The target was a DUF2240 family protein.

Target sequence: MDLRRTVAAPFRQRGVEELGESEFVAAIAMDRRWYSPAQAKRLLDVADGEGLIDRSDDAVAPTFDVGETSIPEEFSPGEDLLRDRSAFERVLDVLTDAGHEKREAVAGINQLQSDLGVTIEAAAVVYARRQGEPVTDVAERARSELAADE

Starting minibinder sequence: NNGGELTEEEREDRENLIYWAAMAARSMYREMGGRGSPEELSRRFLRIVNGFGIEDEEVIERALRKFLRDIGIRDERSYMRFRRILLRLMREQ

All structures and outcomes were computed rather than measured, each effect coming from a comparison of predicted interfaces.

## Mutant 1: L17F

The L17F substitution, in helix 1 of the binder, ranked worse than the starting design. L17 had packed against target R129, whereas the phenylalanine mutant could not be placed on the target with confidence. A rigid aromatic ring may have been too bulky for the space beside the arginine. The starting sequence remained the working design.

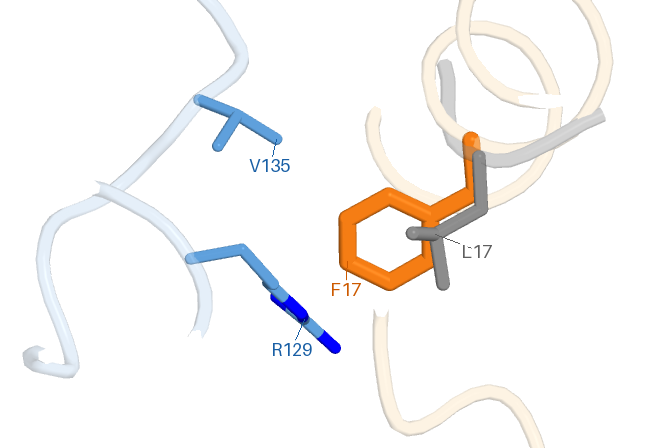
L17F near target R129 and V135, with the old side chain in gray, the new one in orange and target residues in blue. Here and below, any dashes link polar atoms that lie close in one sampled model; a bond that most other predictions lack is treated as absent in the text.

## Mutant 2: G51A

G51A, in binder helix 2, was predicted to bind better. The glycine backbone had formed a hydrogen bond with target R130; in the mutant model, the alanine instead packed against target L116. The added methyl group probably supplied a small hydrophobic contact, and alanine's greater helix propensity may also have helped. G51A was carried into the working design.

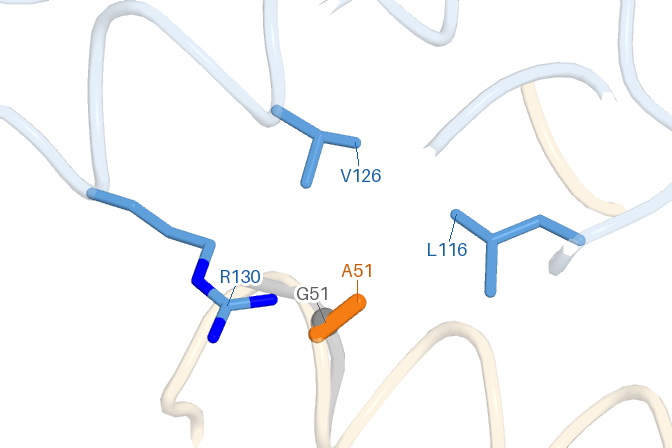
G51A shown with target L116, V126 and R130.

## Mutant 3: S27E

In helix 1, S27E was computed to be unfavorable. Serine had both packed against target T119 and hydrogen-bonded to its backbone, and glutamate kept only the packing. A short hydroxyl side chain probably suited this close approach to the main chain better than a long carboxylate.

Elsewhere, binder N16 gained contacts with target T136 and E140, but binder E12 came close to the like-charged target D137, and binder M23 and F52 lost their packing against target A122 and V125, respectively. Serine was retained.

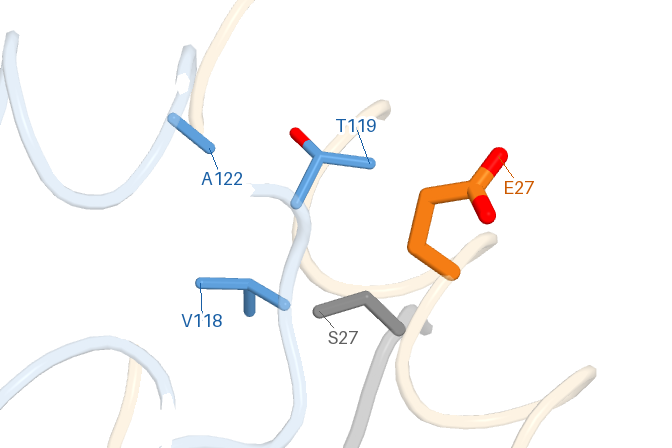
S27E beside target V118, T119 and A122.

## Mutant 4: A24R

The helix 1 mutant A24R ranked far worse than the working design. Alanine had only grazed target V118 and A122, and with arginine no reliable binding arrangement was predicted. The light contact of alanine apparently did not signal spare room, and a long, charged side chain would be hard to accommodate against these nonpolar residues. The substitution was discarded.

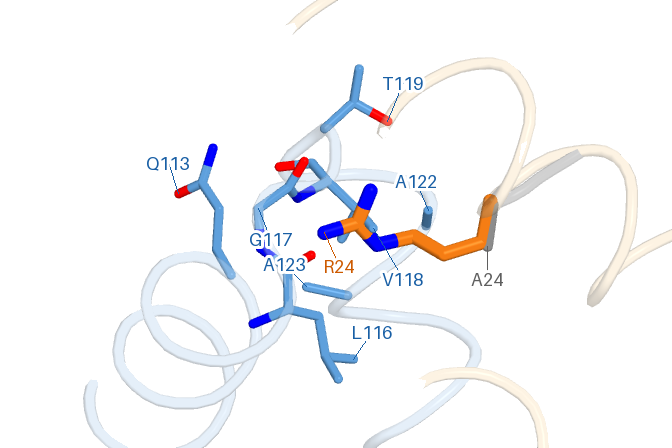
A24R laid onto the working design's pose, with target Q113, L116, G117, V118, T119, A122 and A123.

## Mutant 5: F52Y

F52Y, in helix 2, was predicted to bind worse. Phenylalanine had rested against target V125 and V126. Tyrosine preserved these contacts and added packing and a backbone hydrogen bond to target R129, so the contacts alone did not explain the result. One possibility was the cost of bringing a hydroxyl group into a largely hydrophobic patch. F52 was kept.

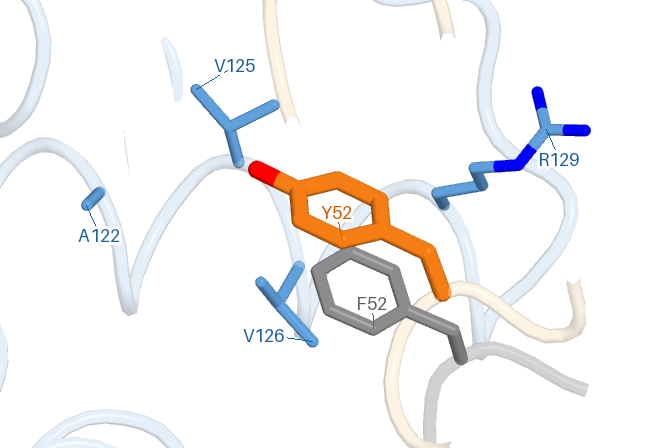
F52Y with target A122, V125, V126 and R129.

## Mutant 6: A24M

A24M was computed to be strongly unfavorable. In place of alanine's marginal contact with target V118 and A122, methionine left the binder's placement uncertain. Because methionine is uncharged and hydrophobic, its resemblance in outcome to arginine pointed to size as the likely constraint at this helix 1 position. Alanine stayed.

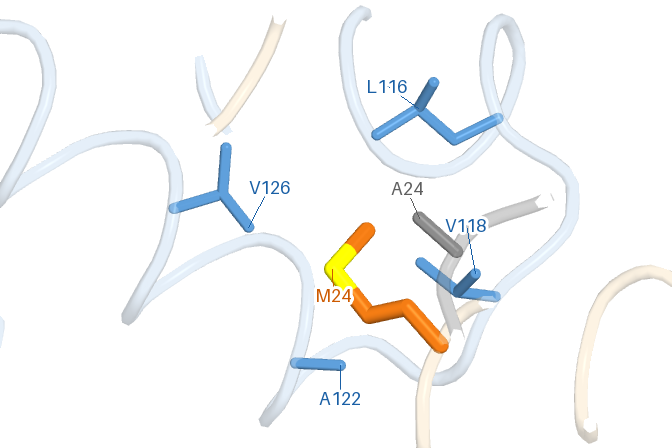
A24M near target L116, V118, A122 and V126.

## Mutant 7: A51V

With A51V in helix 2, the binder ranked far worse. Alanine had packed against target L116, but the valine mutant yielded no dependable model of the complex. Valine branches close to the backbone and is less suited to a helix, so it may have crowded a site that had accepted a methyl group. The working design kept A51.

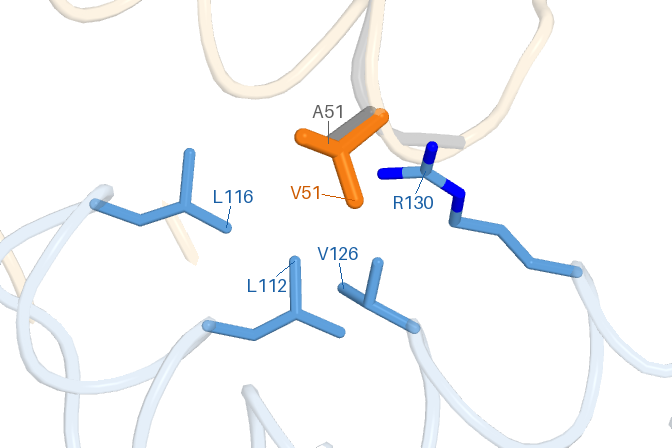
A51V superimposed on the working design's pose, with target L112, L116, V126 and R130.

## Mutant 8: L17W

The helix 1 substitution L17W was predicted to bind worse and was not adopted. Tryptophan packed against target R129, as leucine had, and reached no new partner despite its size. The contacts gave no clear cause, although together with L17F the result suggested that an aliphatic side chain fitted here better than a large aromatic one.

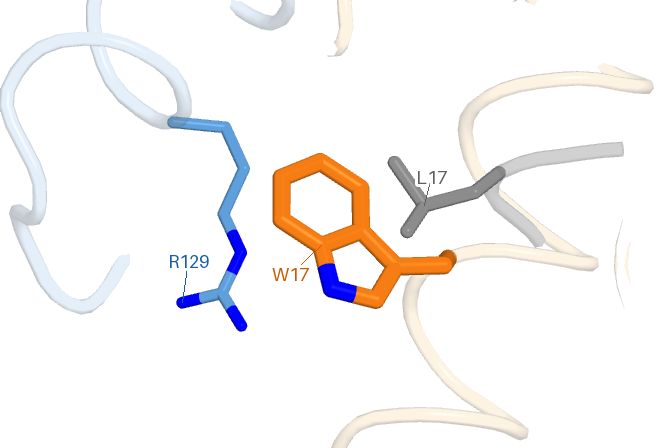
L17W beside target R129.

## Mutant 9: E31G

E31G, in helix 1, left the ranking essentially unchanged. Glutamate had just brushed target G117, and glycine made no consistent contact with the target. The glutamate side chain therefore seemed to contribute little to the interface. The substitution was not carried forward.

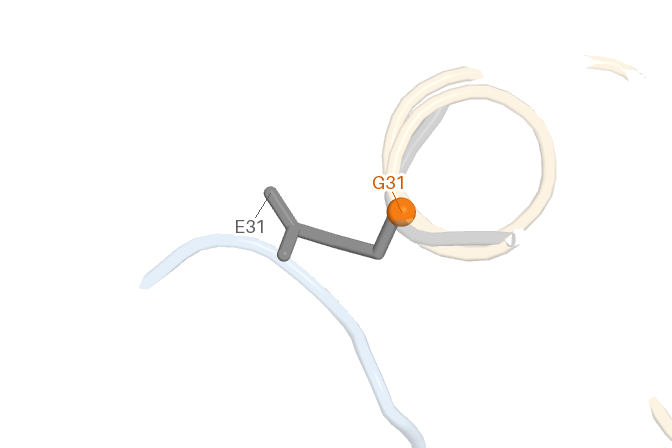
E31G with the earlier binder laid onto the mutant's pose and no target residue near enough to be drawn.

## Mutant 10: A51M

A51M was predicted to bind far worse and was rejected. Whereas alanine had sat against target L116, the methionine mutant had no well-defined position on the target. Methionine is unbranched and favors helices, so branching and helix propensity could not account for both this result and that of valine. Excess volume was the simpler explanation.

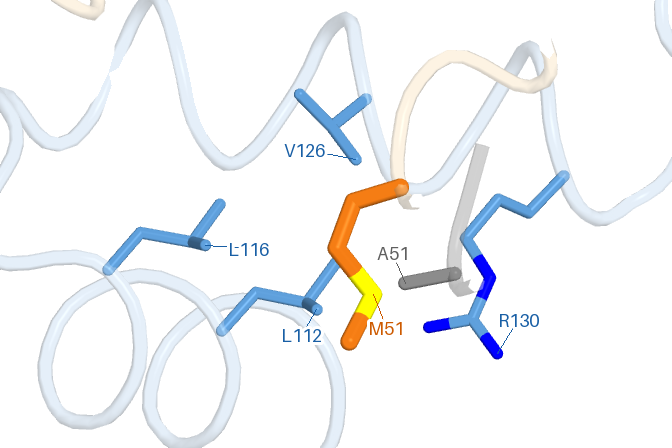
A51M among target L112, L116, V126 and R130.

## Mutant 11: R47K

In helix 2, R47K was computed to be roughly neutral. In the working design, arginine made only glancing contact with target L116. Lysine packed against that residue and hydrogen-bonded to the backbone of target D115, while binder W20 gained packing against target V138. These additions did not translate into a better rank, suggesting that the two long, positively charged side chains were interchangeable here. R47 was left in place.

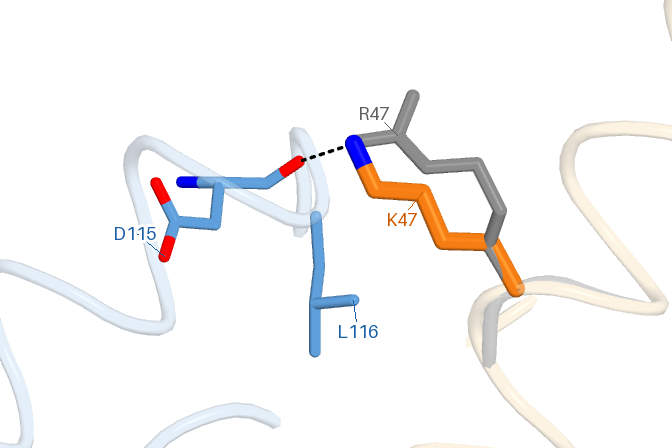
R47K near target D115 and L116, with the earlier binder laid onto the mutant's pose.

## Mutant 12: A51K

The A51K mutant ranked far worse. Alanine's packing against target L116 gave way to a complex that could not be modelled with confidence. Burying a charge beside leucine may have added a penalty, but valine, methionine and lysine had in common that they were larger than alanine. Helix 2 probably lay too close to the target to admit any of them, and A51 was retained.

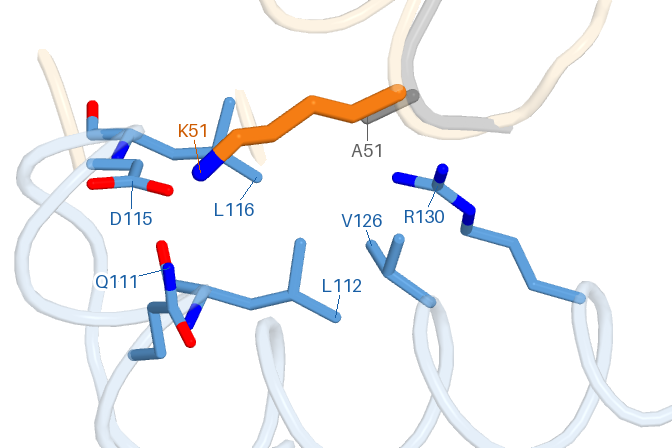
A51K laid onto the working design's pose, with target Q111, L112, D115, L116, V126 and R130.

## Mutant 13: D13L

D13L, in helix 1, was computed to be unfavorable. Aspartate had formed a salt bridge with target R129, whereas leucine only skimmed target R129 and T136. The mutant appeared to have given up a complementary charge pair without gaining appreciable hydrophobic packing in exchange. D13 remained in the working design.

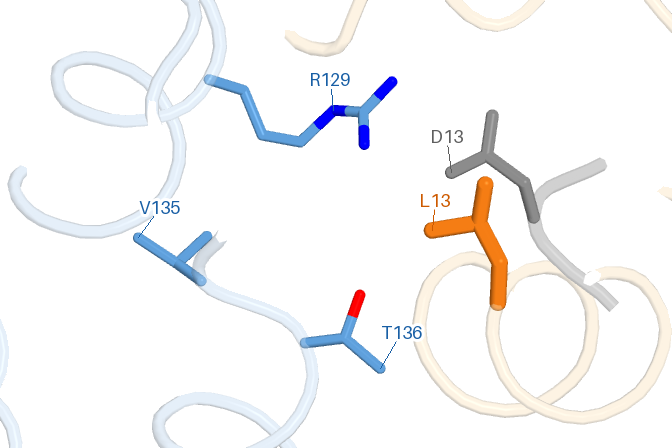
D13L with target R129, V135 and T136.

## Mutant 14: E31V

E31V ranked better than the working design. Where glutamate had scarcely reached target G117, valine packed against both G117 and V118 in the target loop. Along the same binder helix, W20 exchanged its contact with target V125 for contacts with R129 and T136, and binder M23 picked up target V125.

Because removing the charge with glycine had been neutral, the gain probably came from valine's nonpolar packing and the accompanying adjustments. E31V joined G51A in the working design.

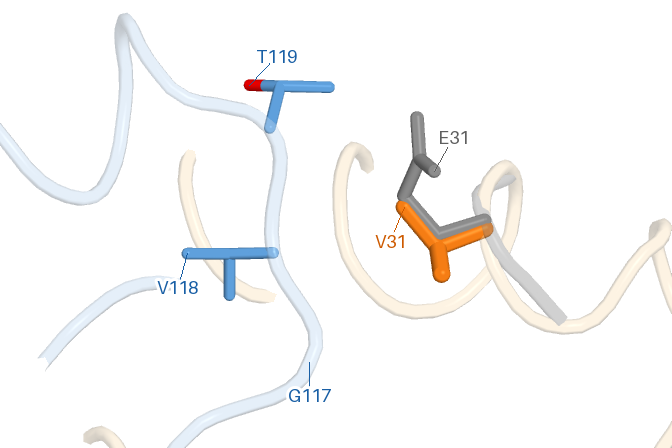
E31V near target G117, V118 and T119, with the earlier binder laid onto the mutant's pose.

## Mutant 15: W20L

W20L, in helix 1, was predicted to bind better. Tryptophan had lain against target R129, V135, T136 and A139, while leucine packed against target V125 and A139. Binder N16 gained packing against target V135 and A139, and binder L17 against V135. At the same time, binder D13 lost its salt bridge with target R129, and binder M23 lost contact with target A142 and R143.

The smaller side chain may have let helix 1 settle more snugly against the target helices, outweighing those losses. The working design became G51A+E31V+W20L.

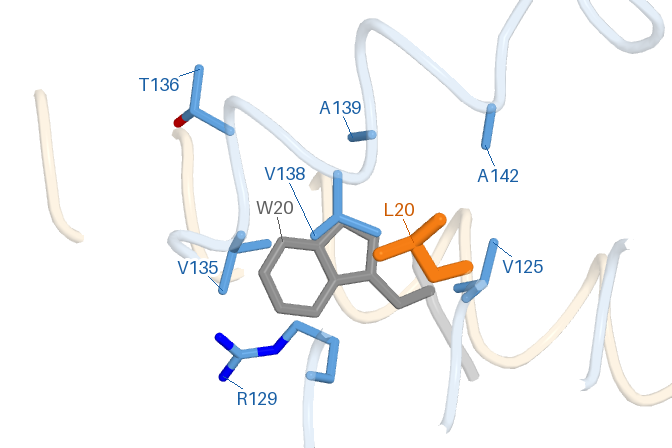
W20L among target V125, R129, V135, T136, V138, A139 and A142.

## Mutant 16: F52I

The helix 2 mutant F52I ranked worse. Phenylalanine by now spanned target V125, V126 and R129, of which isoleucine reached only V126. Binder D13 regained its salt bridge, and binder L17 and I48 gained packing against target R129 and L116, respectively. However, binder L17, Y19 and L20 lost their respective contacts with target V135, L146 and A139.

Taken with F52Y, this suggested that the site favored the reach of an aromatic ring without a polar substituent. Phenylalanine was kept.

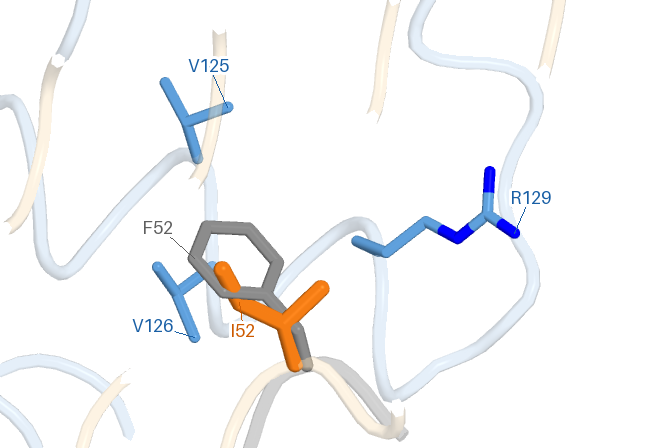
F52I beside target V125, V126 and R129.

## Mutant 17: R47A

R47A was predicted to bind about as well as the working design. Arginine at this stage packed against target L116, and alanine made only faint contact with it. As neither lysine nor alanine had moved the ranking, length and charge both seemed to matter little at this helix 2 position. The substitution was not adopted.

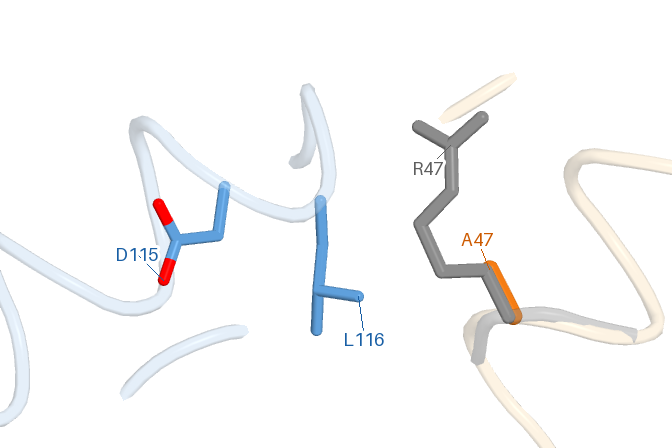
R47A near target D115 and L116.

## Final design and target preferences

The best design overall was W20L+E31V+G51A, which ranked far better than the starting design and had a confidently predicted interface.

Final sequence: NNGGELTEEEREDRENLIYLAAMAARSMYRVMGGRGSPEELSRRFLRIVNAFGIEDEEVIERALRKFLRDIGIRDERSYMRFRRILLRLMREQ

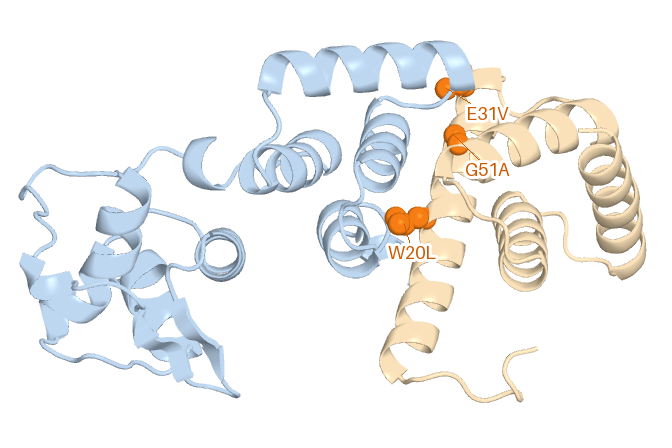
The whole final complex, with the target in pale blue, the binder in pale orange and the side chains changed by W20L+E31V+G51A as orange spheres.

The predictions favored a closely fitted, mainly hydrophobic interface formed by two binder helices. On helix 1, they preferred leucine to aromatic residues at positions 17 and 20, facing target V135 and target V125 and A139, respectively. They also favored serine at position 27, hydrogen-bonded to the backbone of target T119, and a compact, nonpolar valine at position 31, against target G117 and V118. On helix 2, they favored alanine at position 51, which in the final model both packed against target L116 and made a backbone hydrogen bond to target R130, and phenylalanine at position 52, across target V125, V126 and R129.

Binder N16, Y19, M23 and I48 completed the modelled interface, with N16 hydrogen-bonded to target R143, but none of them was varied. Aspartate was preferred to leucine at binder position 13, although its salt bridge was absent from the final model. Binder position 47 tolerated arginine, lysine or alanine.

The changes most strongly disfavored were side chains larger than alanine at binder positions 24 and 51, whether charged or hydrophobic. The predictions also argued against aromatic bulk at position 17, glutamate at 27, and tyrosine or isoleucine at 52. Overall, they favored matching each side chain to the available space over simply adding size or contacts.